The target is a thioesterase domain-containing protein from Gammaproteobacteria: MSDNQNDTNTNTDTSIIPEGFTGSGYAPFSKHIGPFVYKKETDSEGNVQGSVGVVMTETHIGGNNRGHGGLMLTILDEAMGMTAALQKGGQPVVTLSMHSNFIAGTTPGQFLRATGTITQTTATVAFVEGKAWCGDTLVGSASGVWKYLRKRDK

The starting design was a 94-residue minibinder: MTQEEIIEKMAEAQRALFAADGDKPPAFDREILAELVERMQAAIEEARAQGDSPDVDALEYRADELQEALDNPDDEALLERVLGGVQYYLFLLS

A model of the two together, with the target as the first chain:
Amino acid sequence: MSDNQNDTNTNTDTSIIPEGFTGSGYAPFSKHIGPFVYKKETDSEGNVQGSVGVVMTETHIGGNNRGHGGLMLTILDEAMGMTAALQKGGQPVVTLSMHSNFIAGTTPGQFLRATGTITQTTATVAFVEGKAWCGDTLVGSASGVWKYLRKRDK
Amino acid sequence: MTQEEIIEKMAEAQRALFAADGDKPPAFDREILAELVERMQAAIEEARAQGDSPDVDALEYRADELQEALDNPDDEALLERVLGGVQYYLFLLS
Repeated sequence: MSDNQNDTNTNTDTSIIPEGFTGSGYAPFSKHIGPFVYKKETDSEGNVQGSVGVVMTETHIGGNNRGHGGLMLTILDEAMGMTAALQKGGQPVVTLSMHSNFIAGTTPGQFLRATGTITQTTATVAFVEGKAWCGDTLVGSASGVWKYLRKRDK
Repeated sequence: MTQEEIIEKMAEAQRALFAADGDKPPAFDREILAELVERMQAAIEEARAQGDSPDVDALEYRADELQEALDNPDDEALLERVLGGVQYYLFLLS
């Protein structure tokens, strides 16, 4: 018998998390709406990518009995920002802009994941595209700009 | 000190923080953090002698964050936020 306590999203079914995803939210917001898991990947051309995932539960539902659009935005933002940071050795970033498309709905029991892809970087910003999936189904996409934070910007 | 050694020392500090349930860092965490800042500064100096790179900027940002937490020892929330950022940084490098 499972040792469930009839509680909350802490009863998340982790058996559906793909290999290589690990960790948990590192910031208070990510801990609150997650728990998120993270994976560092490399594309077919050797470029580093950040991926962020969450096992969808009842706590992620918005109106219409589907995953909240804000959760989609958050997971895309985190994956794209992680990818920007990875491009420069873990350099911290902040989001300047993001435009997104909500392509398909999500439901509890699915593993929602997003991955970023660098379009271009400069000394101060990264241009990033992102996509989100449940299984093989594309559920969202985005593009945006992140600013690299430096000591001299304080 | 190598980047791998810095990462291991940071992981030790993080494990000690989590063992205390994240309420207050043990006193030895501040000594570990001060040593880590010194080692990061030394690594920064060495790397800049070889030219600019994103790794140097990331280390400098993290060193500055740690130093700010050390300079404000009564601000437990600041220390926890800085260690969270360092935890993420270590994950990205792992």

The site ran from the target's Tyr26, Tyr38 and Lys40, across a helix bearing Met82 and Leu86, to the loop from Lys88 to Pro92 and the largely basic tail beginning at Leu149. The binder faced the loop and tail with helix 3, and the tyrosines and methionine with helix 4. None of these binders was made or tested, so all structures and binding effects are predictions. At each step, a variant was compared with the parent, the best design up to that point.

Consider first P54K/R62E/Y88L, which was predicted to weaken binding greatly. In the parent's helix 3, Pro54 had rested against the target's Lys88, and Arg62 had grazed Gly90 and Pro92. Tyr88, on helix 4, had lain against the target's Tyr26 and Met82. The variant could not be placed on the target with confidence, so its new contacts were unknown. Leucine may have covered less surface than the aromatic ring, or the new lysine may have been repelled by Lys88, but the mutations could not be judged separately. The starting design remained the parent.

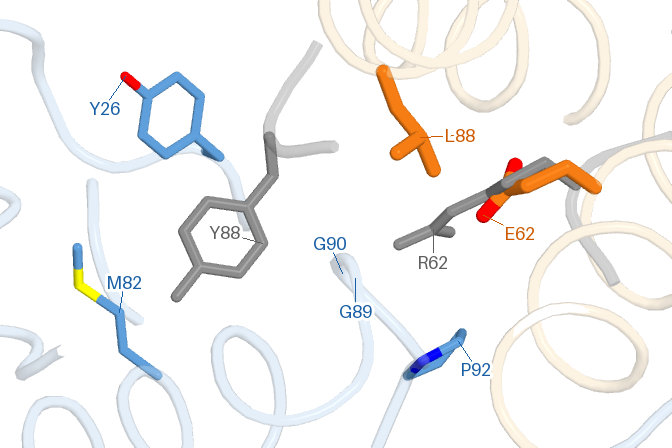
Y88L and R62E laid onto the parent's pose near the target's Tyr26, Met82, Gly90 and Pro92, with old side chains in gray, new ones in orange and target residues in blue. Dashes in these pictures mark polar contacts in a single prediction; the text counts only contacts that most of the models share.

After P54F/D64G/L92F, the binder likely bound far more loosely, and it too was set aside. Besides changing Pro54, this step removed Asp64, which had leaned on the target's Lys151, and enlarged Leu92. That helix 4 leucine had nestled among Met82, Leu86 and Gly90 while making a backbone hydrogen bond to Lys40. No reliable complex emerged. Phenylalanine might have crowded the leucine's niche, while glycine both gave up a negative charge and could have loosened helix 3.

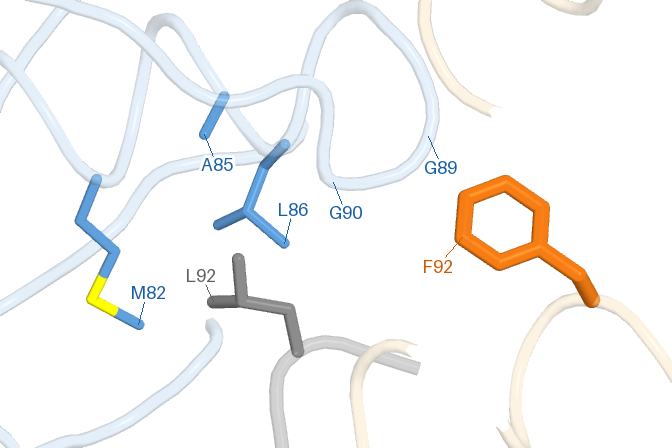
L92F laid onto the parent's pose, with the target's Met82, Ala85, Leu86, Gly89 and Gly90.

In the next step, Y61L/Y88M/S94D made the binder a much poorer predicted partner for the target. Tyr61 on helix 3 had spread across the target's Pro92, Leu149, Arg150 and Lys154, whereas the binder's terminal Ser94 had only brushed Lys40. With no trustworthy pose, any explanation was tentative. Still, both Tyr61 and Tyr88 had exchanged a broad, flat ring for an aliphatic side chain, which could have cost packing on both helices at once.

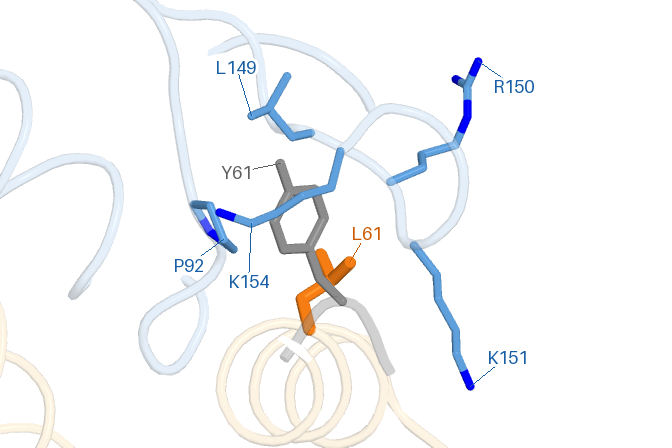
Y61L beside the target's Pro92, Leu149, Arg150, Lys151 and Lys154.

The A58I variant fell far short of the parent in modelled binding. Ala58, on helix 3, had sat against the target's Gln91 and formed a backbone hydrogen bond with it. This mutation alone was enough to leave the binder without a convincing position on the target. The likely reason was size: where a helix lies close to a loop, a methyl group can fit while a branched isoleucine forces the two apart.

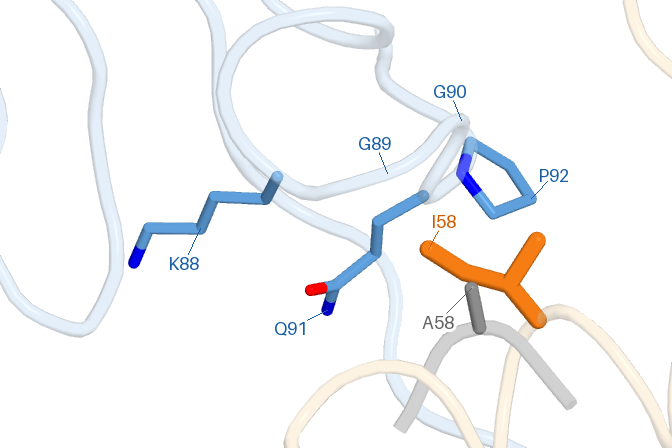
A58I beside the target's loop from Lys88 to Pro92, including Gln91.

Predicted affinity following D57S/P73D/Y89F turned out much lower. Asp57 on helix 3 had formed a salt bridge with the target's Arg150, which a neutral serine cannot do. The binder's Pro73 lay in a loop with no lasting target contact, and its Tyr89 had only skimmed the target's Gly89 and Gly90. The lost charge pair was a plausible cause, though the variant's pose was too uncertain to check, and the other mutations might have disturbed the binder's own fold.

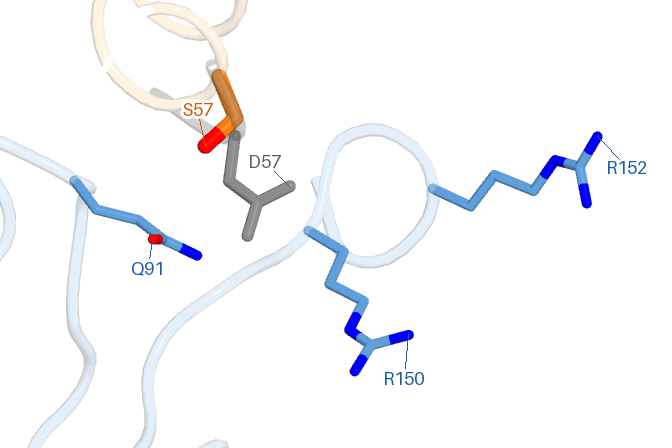
D57S with the target's Gln91, Arg150 and Arg152.

When R48K/D57N/Y61R was introduced, computed binding weakened sharply, and again no dependable pose was found. Arg48, on helix 2, had not been a regular part of the interface. The other mutations neutralized Asp57 and put a positive charge in place of the Tyr61 ring, both facing a target tail rich in arginine and lysine. Repulsion may therefore have added to the loss of packing.

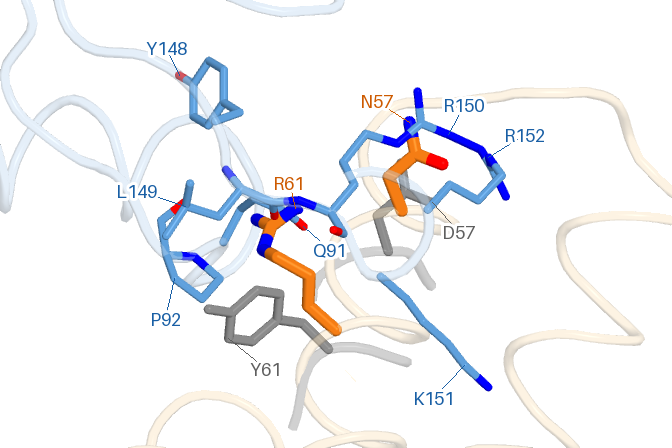
Y61R and D57N laid onto the parent's pose, near the target's Pro92, Leu149, Arg150 and Lys151.

Now take L92R, which on its own made predicted binding far worse. A long, charged side chain replaced the leucine that had fitted against the target's Met82, Leu86 and Gly90, and the model no longer settled on a complex. Burying a charge against a nonpolar surface is costly. Together with the earlier variant containing phenylalanine here, this suggested a niche suited to a hydrophobic residue of moderate size.

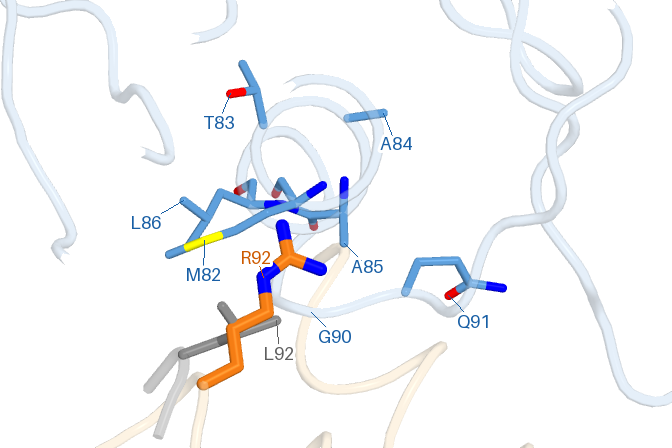
L92R laid onto the parent's pose, among target residues including Met82, Ala85, Leu86 and Gly90.

With F91P, the binder was expected to hold the target much more weakly. Phe91, on helix 4, had pressed against the target's Tyr26, Tyr38 and Met82, and the variant had no credible binding pose. Proline removed the aromatic ring, and it also lacks the backbone NH that a helix needs for its hydrogen bonding. Either lost packing or a distorted helix could have accounted for the result.

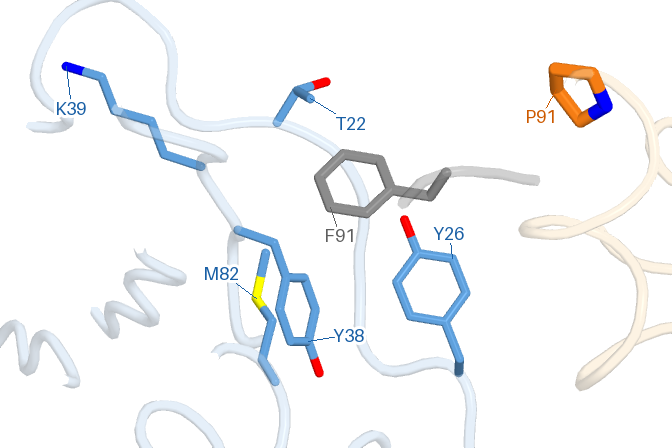
F91P laid onto the parent's pose, with the target's Thr22, Tyr26, Tyr38, Lys39 and Met82.

The mutations Y61F/Q87R/Y89P left the binder much worse at binding in the predictions, with its placement unresolved. Position 61 kept its ring and lost only a hydroxyl, while Gln87, which had lain on the target's Tyr26, became longer and charged. The proline at 89 was the most natural suspect, since it fell inside helix 4, just ahead of Phe91 and Leu92, although it was never tried alone. The parent was still the starting design.

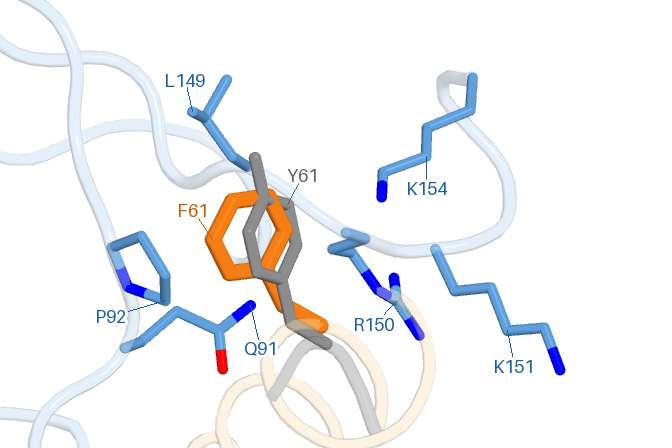
Y61F laid onto the parent's pose, near the target's Pro92, Leu149, Arg150 and Lys154.

The E65D variant outperformed the parent in predicted binding. Glu65, on helix 3, had made no persistent contact with the target, but Asp65 formed a salt bridge with Lys154. The charge was the same, so the shorter side chain may have held it in a more useful place. Elsewhere, the target's Lys40 gained a backbone hydrogen bond with Phe91 and a hydrogen bond with Ser94, while Ala58 lost its backbone bond to Gln91. These distant changes suggested that the whole binder had settled a little differently. E65D was carried forward in the new parent.

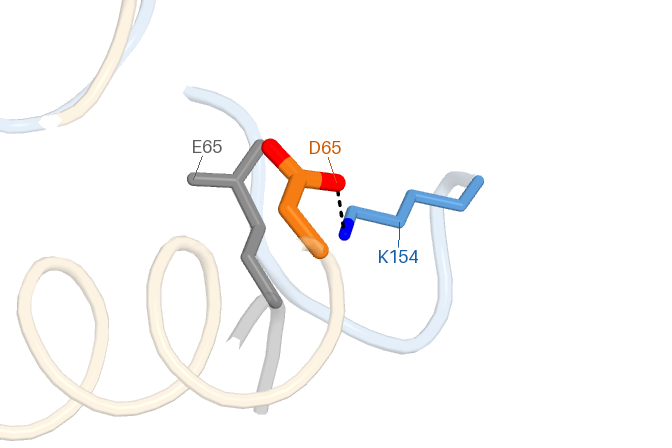
E65D and the target's Lys154.

Modelled affinity following R39E/Q87K/S94D came out higher than the parent's. Position 39, on helix 2, had no stable target contact before or after. Lys87 lay on the target's Tyr26 as the glutamine had. Asp94 kept a backbone hydrogen bond to Lys40, though the serine's additional bond disappeared. Meanwhile, the binder's Tyr88 gained contact with Tyr38, and Glu60 came away from Lys151.

A more negative binder might suit this basic site, but the contacts did not single out a cause. S94D had also been in a much weaker variant, which pointed suspicion there toward the tyrosine replacements. All three mutations joined E65D in the parent.

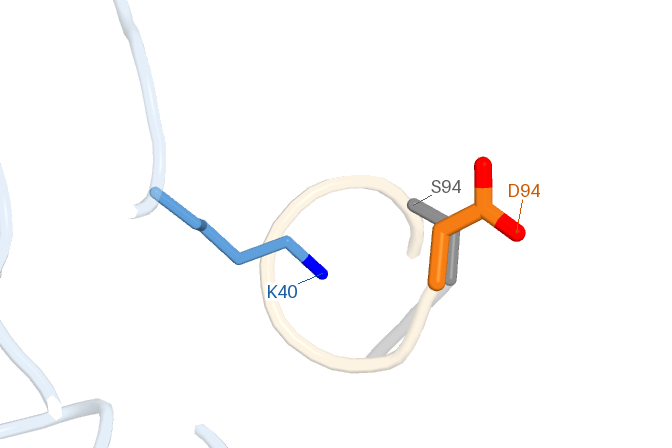
S94D and the target's Lys40.

Once A27D was introduced, predicted binding stayed about the same. Neither alanine nor aspartate at this binder loop position made sustained contact with the target. Extra negative charge away from the interface apparently offered little, and the mutation was not kept.

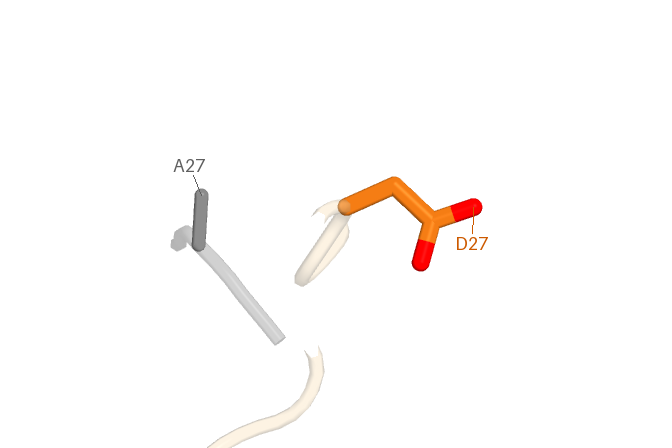
A27D, with the parent laid onto the variant's pose and no target residue near enough to be drawn.

Consider K24R, which left computed binding essentially unchanged. It swapped one positive side chain for another in the same binder loop, and neither engaged the target in any consistent way. The parent kept its lysine.

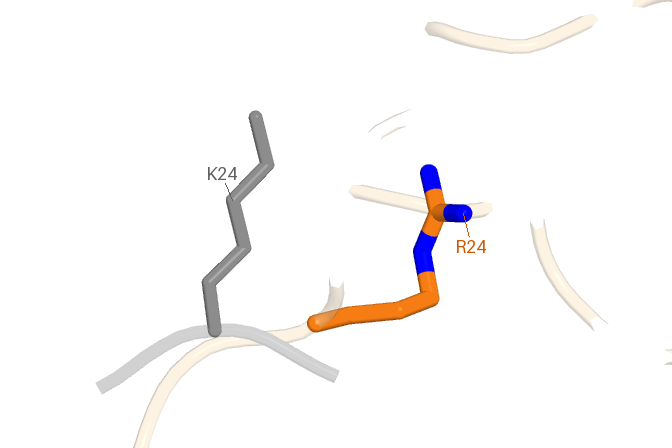
K24R, with no target residue close enough to appear.

After E60H, the binder likely bound about as well as before. Glu60, on helix 3, had no regular target contact in this parent, and His60 just grazed Lys151. Around it, Tyr61 came to rest on the target's Arg152, and Asp65 and Glu68 formed salt bridges with that arginine, while Asp64 lost touch with Lys151. The tail seemed able to trade partners with no net benefit, a reminder that new salt bridges need not mean a better design. The mutation was not adopted.

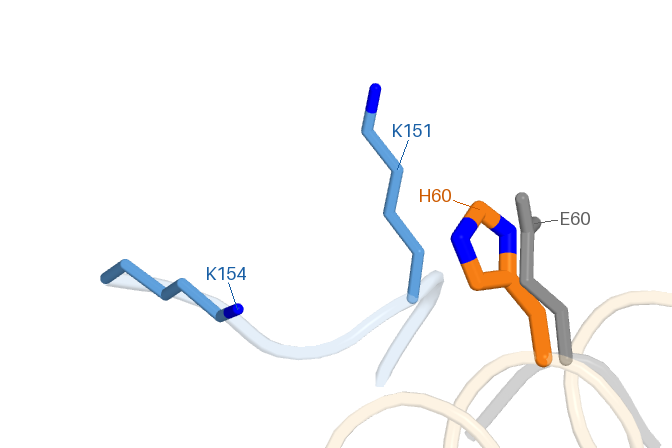
E60H near the target's Lys151 and Lys154.

The mutation F91V made the binder a weaker predicted match for the target. Phe91 had reached Tyr26, Tyr38, Lys40 and Met82, with a backbone hydrogen bond to Lys40, and valine retained only the contact with Tyr26. Glu60 regained Lys151, but Asp57 lost its salt bridge to Arg150 and Leu93 left the target's Gly89. Being hydrophobic was apparently not enough. As the proline variant had also suggested, this position seemed to need a large side chain that could span the patch, so Phe91 stayed.

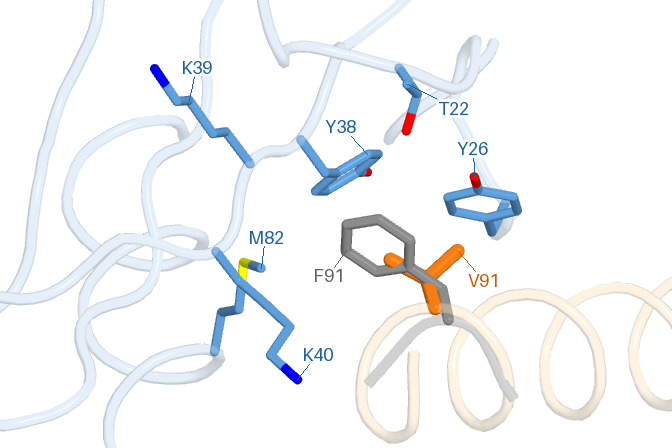
F91V with the target's Thr22, Tyr26, Tyr38, Lys39, Lys40 and Met82.

The best design overall carried R39E/E65D/Q87K/S94D, and it was predicted to bind far better than the starting design, with a confidently modelled interface: MTQEEIIEKMAEAQRALFAADGDKPPAFDREILAELVEEMQAAIEEARAQGDSPDVDALEYRADDLQEALDNPDDEALLERVLGGVKYYLFLLD

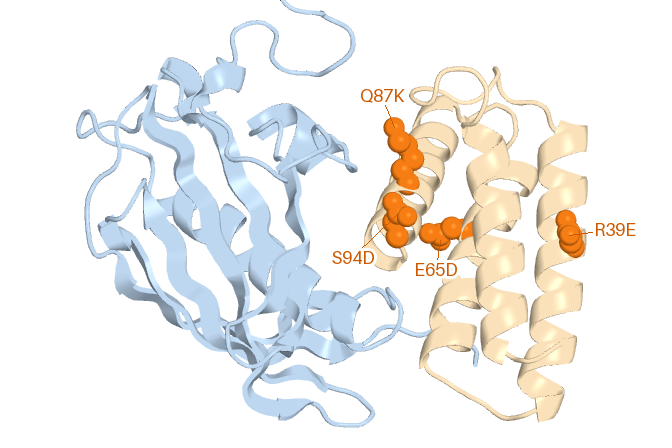
The final complex, with the target in pale blue, the binder in pale orange and the side chains that differ from the start as orange spheres.

For this target, the predictions favored a hydrophobic face on helix 4, with a large aromatic ring at 91 against the target's Tyr26, Tyr38, Lys40 and Met82, and leucine at 92 against Met82, Leu86 and Gly90. Backbone hydrogen bonds tied binder positions 91, 92 and 94 to Lys40. On helix 3, they favored a small residue at 58 beside Gln91 and acidic residues facing the basic tail. In the final model, Asp57 paired with Arg150 and Asp65 with Lys151, rather than its earlier partner Lys154.

The binder's Tyr61, on Pro92 and Leu149, and Tyr88, on Tyr26 and Tyr38, also looked worth keeping, although they and Asp57 were only ever changed alongside other residues. The predictions argued against bulk at 58, a positive charge at 92, a smaller side chain at 91 and proline within this stretch of helix 4, and they showed little to gain from the loop mutations at 24 and 27.